The target is an N-acetyltransferase domain-containing protein.

Target sequence: MAPLLIAAITPDDPGFTALRVESLAQNYNMLRRLAENWQSGENRFNAPGEKLLGAFAYGQLVGVCGLNIDPFSQQVRAGRIRHLYIGERHRRQGIGHQLLVSVITHSGTSFDFLNTHAPSTAWSFYENLGFRPVYDEPQVTHRLFCSL

Starting minibinder: MRNFEIDELLELVLLRGLDDEWYKSRKLARAGAVDELEAYLFKEVSFSPEESHEIATRLTEALA

Predicted starting complex, target first:
């Protein structure tokens, strides 16, 4: 297996456009929305605790995941996992797991818990990473309580 | 049944647009803004015109 490098990225990084185009061909809008919000300044992942990370296989960007202060929560120190995308040819190889682990690492410095609103096809992925289902909040399907 | 139908329709949005599009679609439907929701689903969530009309009508009927 090729070694993965996980690093901070922006939509200007080489390879991001190719992933965005690929995602749109599959009717996924998360990378288009990320790029639009980055360009407008609405979301540059630059508040304390926020991150935008990419996974690189042999120097090629193959995955993206972000962490924001939760814009849908009124709770202090709530974060949200957003914009997770793994390139079609690189799925089911543990890349999403390694990327999300890197995003979660040290998040307890800034957040008490991390929310996500995941489609049902991704529930087991989040649960295997320690997220627990949430049933009483419409904008949240899963939550991870951060360790200190 | 109504809650089951709502969950299925919102899942279609979530699969394409993630949490932002899910939240806005639900908010527009609850407000009864059927024409705005239809335009949003077509333009921002990339449904066909027929899908956009059907989803907007059914979500608004269920949630408004």
């Amino acid at each position: 297996m090729a070694p993965l490098l996980i690093a901070a990225i922006t939509p200007d990084d080489p390879g991001f456009t190719a992933l965005r185009v690929e995602s749109l061909a599959q009717n996924y809008n998360m990378l288009r929305r990320l790029a639009e919000n980055w360009q407008s300044g609405e979301n540059r992942f630059n508040a304390p605790g926020e991150k935008l990370l990419g996974a690189f296989a042999y120097g090629q960007l193959v995955g993206v995941c972000g962490l924001n202060i939760d814009p849908f929560s009124q709770q202090v120190r709530a974060g949200r996992i957003r914009h997770l995308y793994i390139g079609e040819r690189h799925r089911r190889q543990g890349i999403g797991h390694q990327l999300l682990v890197s995003v979660i690492t040290h998040s307890g410095t800034s957040f008490d818990f991390l929310n996500t609103h995941a489609p049902s096809t991704a529930w087991s992925f989040y649960e295997n990473l320690g997220f627990r289902p949430v049933y009483d909040e419409p904008q949240v399907t899963h939550r991870l309580f951060c360790s200190l | 049944m109504r809650n089951f139908e709502i969950d299925e329709l919102l899942e279609l949005v979530l699969l394409r647009g993630l949490d932002d599009e899910w939240y806005k679609s639900r908010k527009l439907a609850r407000a009864g803004a059927v024409d705005e929701l239809e335009a949003y689903l077509f333009k921002e969530v990339s449904f066909s015109p027929e899908e956009s009309h059907e989803i907007a009508t059914r979500l608004t009927e269920a949630l408004a």

Every structure here is predicted, and every binding outcome is computed from those structures rather than measured.

True or false: the binder variant Glu21Lys+Glu44Ile would outperform its parent sequence, the starting design. False, it is predicted to underperform badly. Binder Glu21 forms a salt bridge with target Arg33, while binder Glu44 hydrogen-bonds through its backbone to target Arg32. The variant has no reliable pose. Lysine may repel Arg33, though either swap could be responsible.

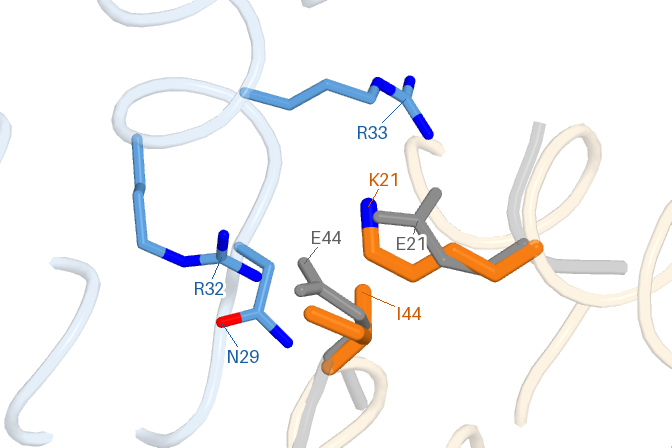
Glu21Lys+Glu44Ile overlaid on the parent pose, with old side chains gray, new ones orange, and target Asn29, Arg32 and Arg33 blue. The close-ups each come from a single predicted structure, whose polar contacts are dashed; the text follows the consensus of the predictions, so the two can differ.

Would the binder bind better or worse after Glu11Phe+Glu44Lys? Far worse, the prediction says, with no dependable placement. In the binder's first helix, Glu11 rests against target Pro119 and Ser120 and hydrogen-bonds to the serine. Phenylalanine's side chain cannot make those bonds, and Lys44 would bring positive charge near target Arg32, so both swaps are suspect.

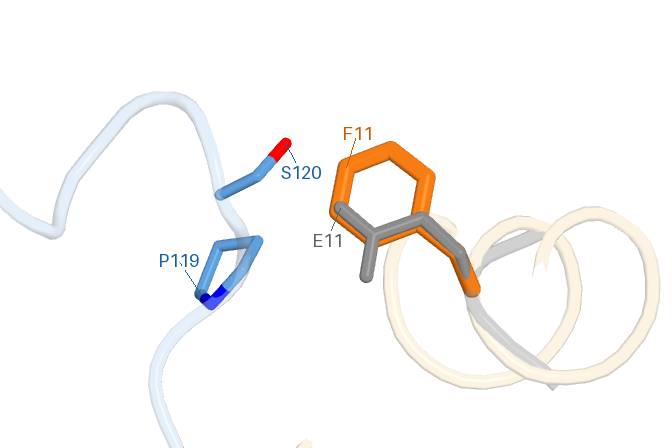
Glu11Phe overlaid on the parent pose, near target Pro119 and Ser120.

Judge the Leu15Ile variant: does binding drop? No, predicted binding climbs, and this becomes the parent sequence. Leucine in the first helix lies against target Pro119, whereas isoleucine, which branches closer to the backbone, only grazes target Tyr28 and Pro119. These light contacts do not explain the gain.

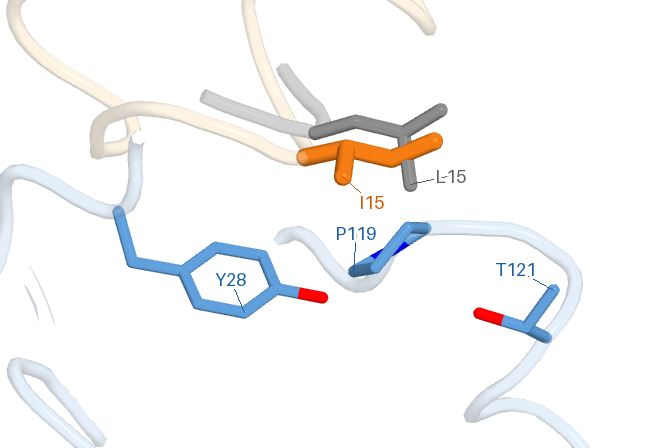
Leu15Ile beside target Tyr28, Pro119 and Thr121.

Rank Ile15Ala+Tyr23Ala against the parent sequence: which binds more strongly? The parent, by a wide predicted margin. Besides trimming Ile15, the variant removes a second-helix ring that sits against target Phe72 and Gln139. No convincing complex emerges, perhaps because the alanines offer too little surface.

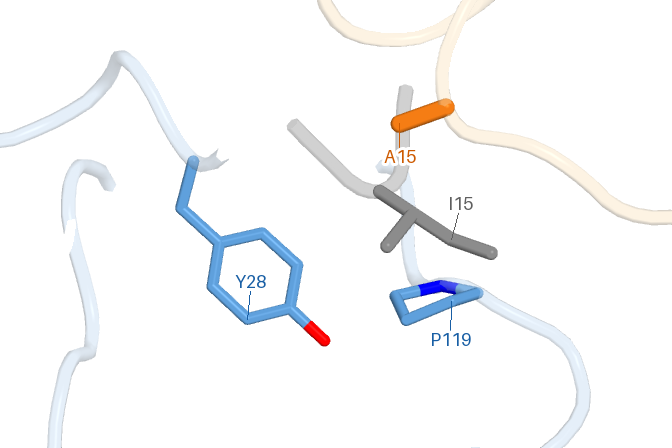
Ile15Ala beside target Tyr28 and Pro119.

What's the binding outcome of Arg16Thr+Asp20Trp? A large predicted reduction, leaving the binder's position uncertain. Binder Arg16 leans on target Asn27 and hydrogen-bonds through its backbone to target Asn29, while binder Asp20 pairs with target Arg82. Threonine lacks arginine's reach, and tryptophan cannot form the salt bridge. Either loss could matter.

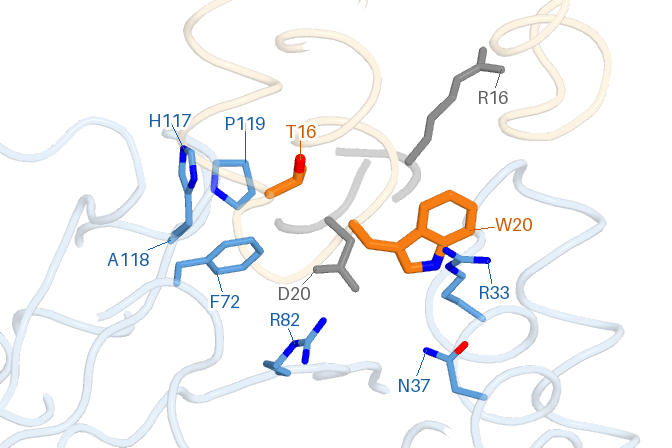
Arg16Thr+Asp20Trp overlaid on the parent pose, with target Arg33, Phe72, Arg82 and His117.

Would Arg16Leu+Asp19Tyr make the binder hold on more firmly? No, it is expected to hold far less firmly, and no clear pose forms. Asp19, in the binder's second helix, touches target Phe72 and forms salt bridges with target Arg80 and Arg82. Tyrosine removes that charge, but its effect is entangled with the loss of Arg16.

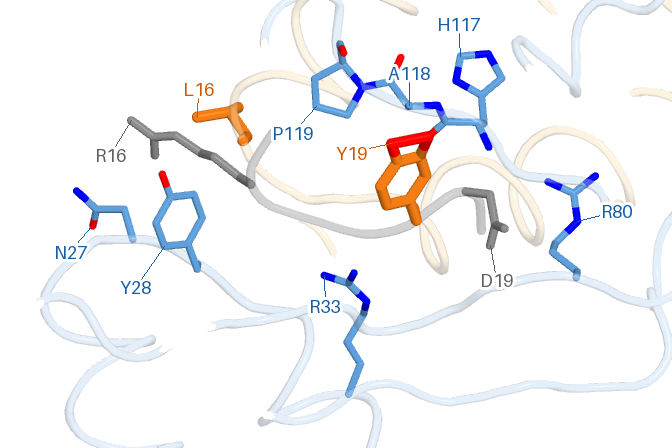
Arg16Leu+Asp19Tyr with target Asn27, Tyr28, Arg80 and His117.

True or false: Arg16Leu+Trp22His would outperform the parent sequence. False, it falls far behind in the prediction. Binder Trp22 spreads across target His117, Pro138 and Gln139, and histidine offers a smaller ring. With Arg16 also replaced and no trustworthy pose, the blame cannot be divided.

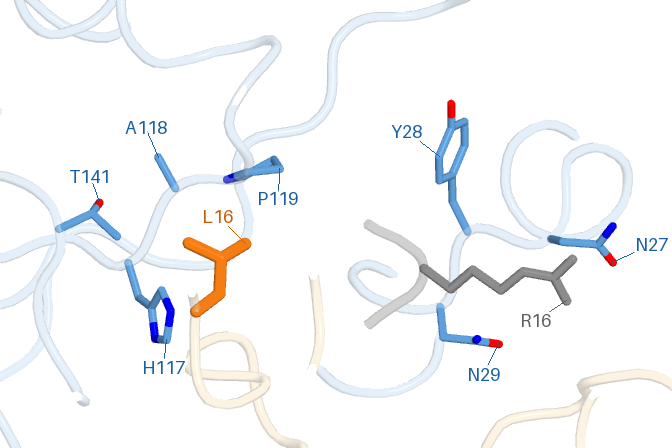
Arg16Leu overlaid on the parent pose, near target Asn27, Tyr28 and Asn29.

Would binding be better or worse after Asp19Lys? Much worse, as modelled, with no settled placement. This lone swap puts a positive charge where aspartate pairs with target Arg80 and Arg82, probably turning attraction into repulsion.

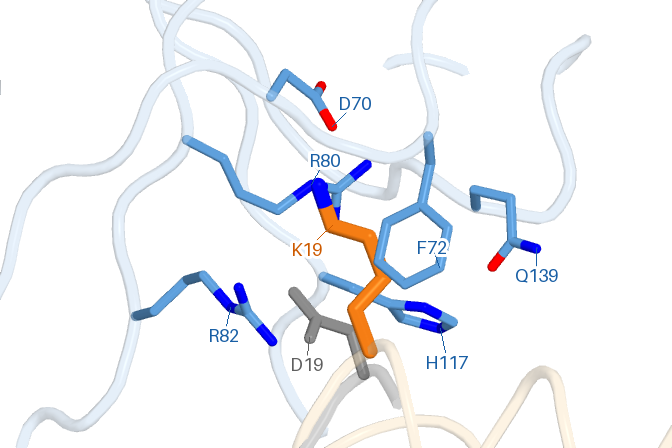
Asp19Lys overlaid on the parent pose, near target Phe72, Arg80 and Arg82.

Judge Arg16Ala: does binding drop? Yes, predicted binding drops steeply, and the pose becomes unreliable. Alanine could in principle keep the backbone bonds to target Asn29, so the result suggests that the long side chain lying against target Asn27 matters too.

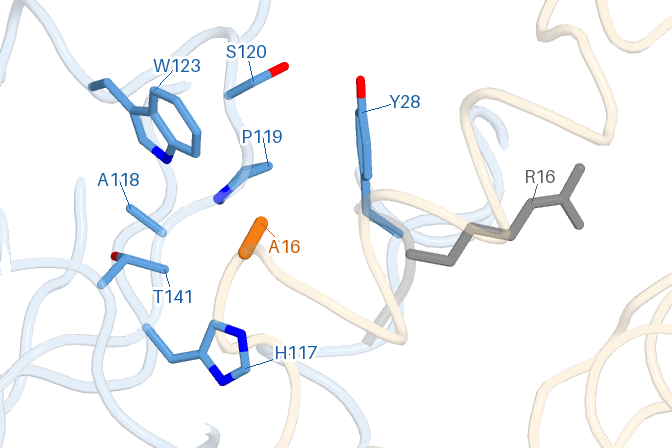
Arg16Ala overlaid on the parent pose, with target Tyr28, His117 and Pro119.

Which binds more strongly, Arg16Tyr or the parent sequence? The parent is predicted to be far stronger. The variant finds no convincing fit, so bulk alone seems insufficient. A rigid, neutral ring may be a poor substitute for flexible, charged arginine beside target Asn27 and Asn29.

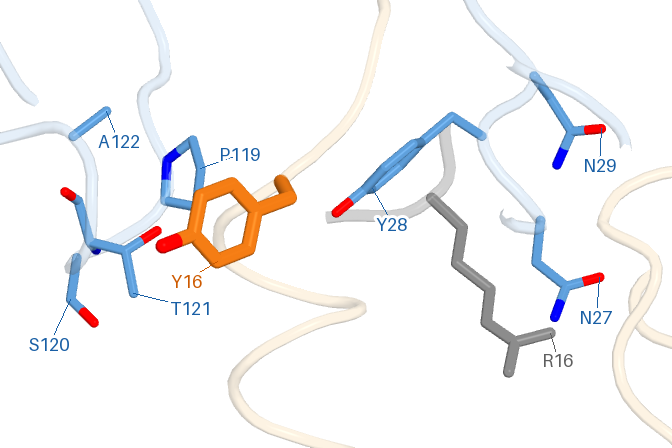
Arg16Tyr overlaid on the parent pose, near target Asn27, Tyr28 and Asn29.

What does Ile15Arg+Arg16Lys do to binding? It brings a predicted reduction. Binder Arg15 merely brushes target Tyr28, Pro119 and Ser120. Binder Lys16 keeps the contact with target Asn27 and the backbone-to-backbone bond with target Asn29, but loses other hydrogen bonding to that residue. A new contact between binder Asp20 and target Arg33 apparently does not compensate.

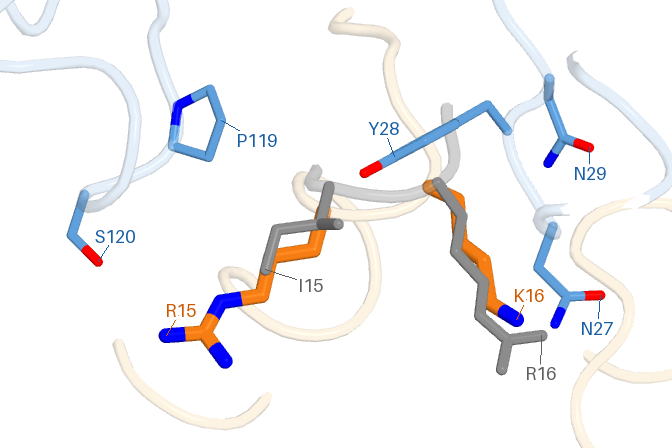
Ile15Arg+Arg16Lys with target Asn27, Tyr28, Asn29, Pro119 and Ser120.

Would the binder grip more firmly with Asp20Gln? No, its modelled grip is far weaker, with no dependable pose. Glutamine is polar but longer and uncharged, which suggests that the salt bridge from binder Asp20 to target Arg82 is hard to replace with hydrogen bonding alone.

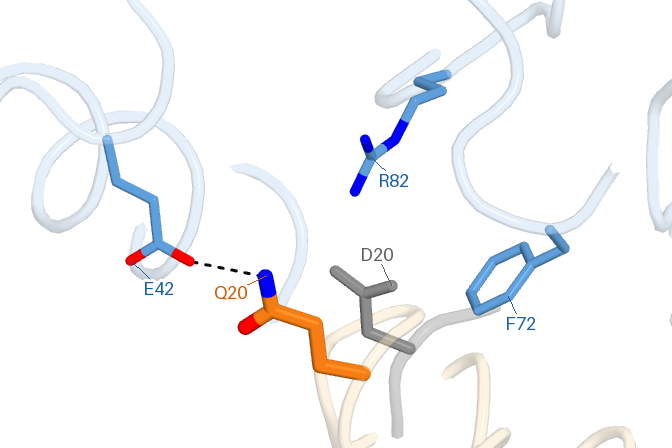
Asp20Gln with target Glu42, Phe72 and Arg82.

True or false: Arg16Lys alone would beat the parent sequence. False, it is predicted to underperform. Lysine preserves the backbone hydrogen bonds to target Asn29 but here loses the packing against target Asn27. It costs less than alanine or tyrosine, so a long, positive side chain seems to do part of arginine's job.

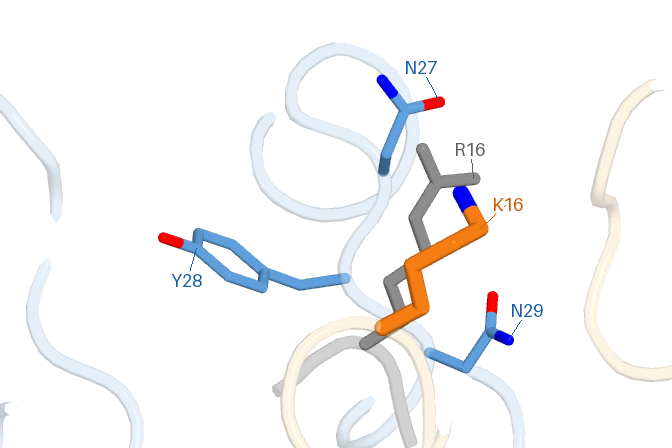
Arg16Lys beside target Asn27, Tyr28 and Asn29.

Would Glu11Thr+Tyr23Gln bind better or worse? Far worse, by computation, and its placement is uncertain. Threonine may be too short to reach target Ser120 as glutamate does, and glutamine lacks the ring that meets target Phe72 and Gln139. Neither swap is tested alone.

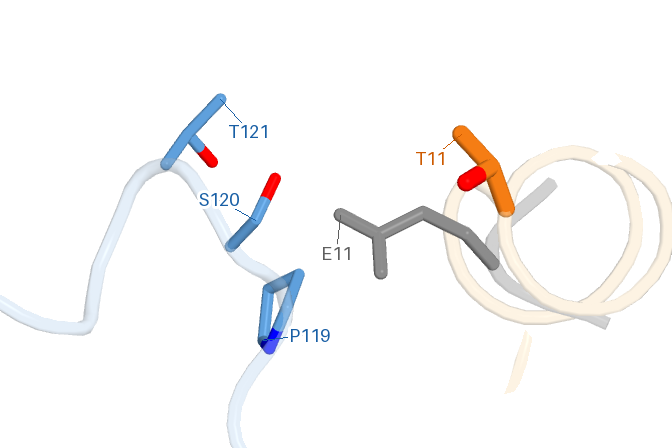
Glu11Thr overlaid on the parent pose, near target Pro119, Ser120 and Thr121.

Judge Arg16Asn: does binding fall? Yes, it is expected to fall sharply. No credible pose replaces arginine's arrangement against target Asn27 and Asn29. Asparagine is polar but short and neutral, again suggesting a need for length and positive charge.

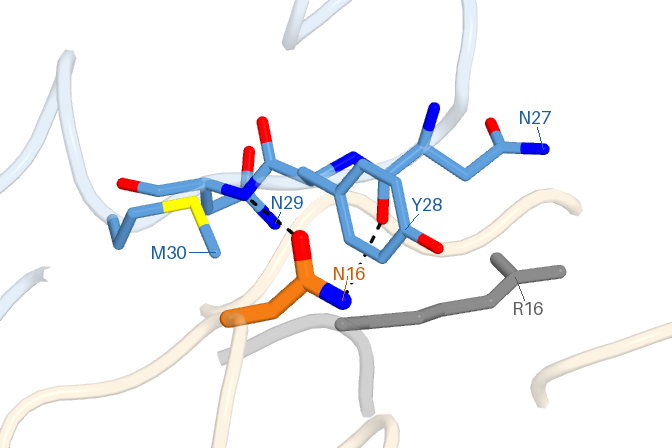
Arg16Asn with target Asn27, Tyr28, Asn29 and Met30.

Rank Leu14Tyr+Leu18Glu against the parent sequence: which is stronger? The parent, by a large computed margin. Binder Leu14 nestles against target His117 and Pro119, and Leu18, in the binder's loop, against target Met30, Arg33 and His83. Tyrosine may crowd its site or glutamate may fit poorly, but without a reliable pose the cause stays open.

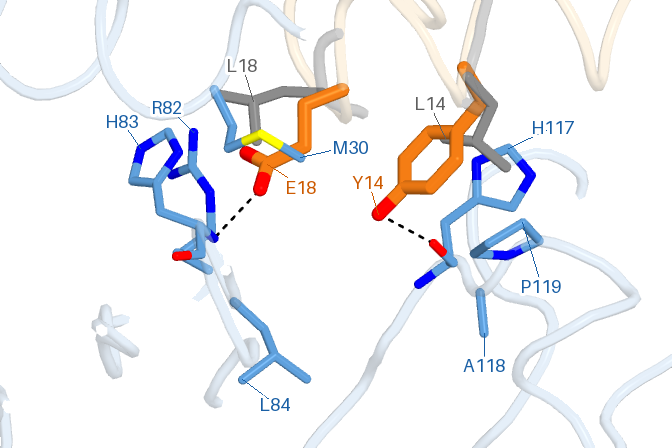
Leu14Tyr+Leu18Glu with target Met30, His83, His117 and Pro119.

What's the outcome of Asp19Tyr on its own? A large reduction in predicted binding, with no well-defined complex. A ring might suit target Phe72, but it cannot replace the salt bridges to target Arg80 and Arg82. Together with the lysine result, this points to a need for negative charge here.

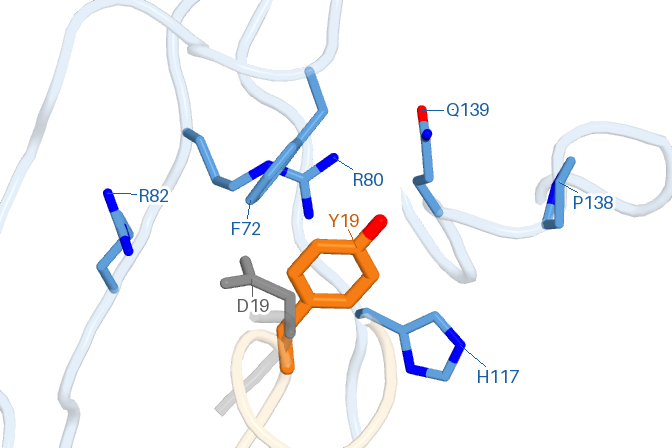
Asp19Tyr with target Phe72, Arg80, Arg82 and Gln139.

Would Trp22Val give a firmer hold? Yes, the predicted hold is firmer, and the swap joins Ile15 in the parent sequence. Valine keeps tryptophan's contact with target His117 and gives up target Pro138 and Gln139. Binder Arg26 now meets Pro138, and the backbone of binder Asp19 hydrogen-bonds to Gln139. The smaller side chain may let its neighbours approach that target loop.

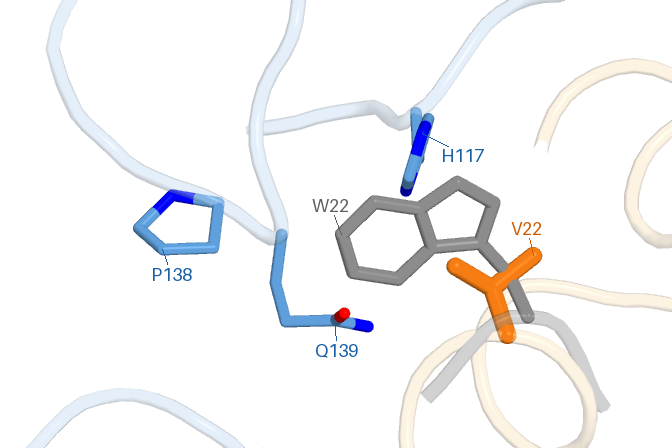
Trp22Val beside target His117, Pro138 and Gln139.

True or false: Leu18Asp+Tyr40Asn would outperform the parent sequence. True, it is predicted to do far better, and both swaps are kept. Aspartate retains leucine's contacts with target Arg33 and His83 and adds a salt bridge to Arg33. Binder Glu11, Ile15 and Glu21 also gain packing against target Ser120, Pro119 and Arg33, respectively. Position 40, in the binder's third helix, has no lasting target contact before or after. The salt bridge is thus a plausible cause, though no variant separates the swaps.

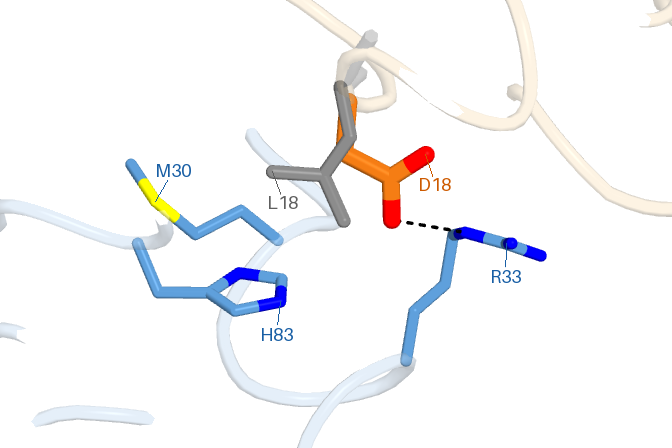
Leu18Asp beside target Met30, Arg33 and His83.

The best design overall carries Leu15Ile+Leu18Asp+Trp22Val+Tyr40Asn. Its interface is confidently modelled, and it is predicted to bind far better than the start.

Final sequence: MRNFEIDELLELVLIRGDDDEVYKSRKLARAGAVDELEANLFKEVSFSPEESHEIATRLTEALA

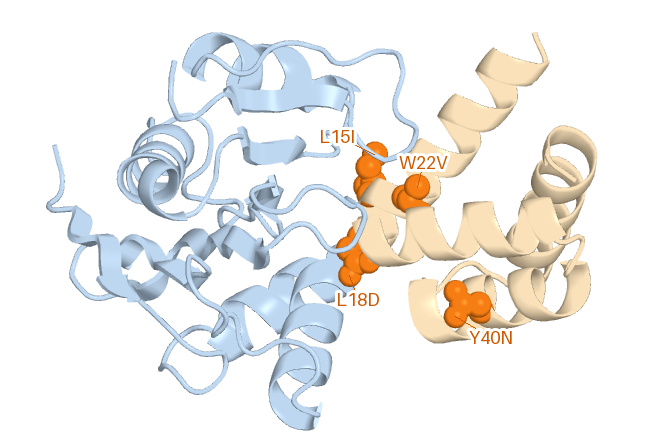
The whole final complex, with the target pale blue, the binder pale orange and side chains that differ from the start as orange spheres.

The predictions favor an acidic stretch of binder facing the target's arginines: Asp18 and Glu21 toward Arg33, Asp19 toward Arg80 and Arg82, and Asp20 toward Arg82. In the final model, binder Glu44 also pairs with target Arg32 and Arg33. At binder position 16, beside target Asn27 and Asn29, they prefer arginine, with lysine the least damaging substitute tried.

Around these charges, they favor aliphatic binder side chains: Leu14 and Ile15 against target Pro119, and valine rather than tryptophan at 22 against target His117. Binder Glu11 supplies hydrogen bonds to target Ser120, and binder Tyr23 a ring for target Phe72 and Gln139, although positions 11, 14, 18, 21, 23 and 44 are tested only in paired swaps. The clearest changes to avoid, by these predictions, are removing the negative charge at binder position 19 or 20 and replacing Arg16.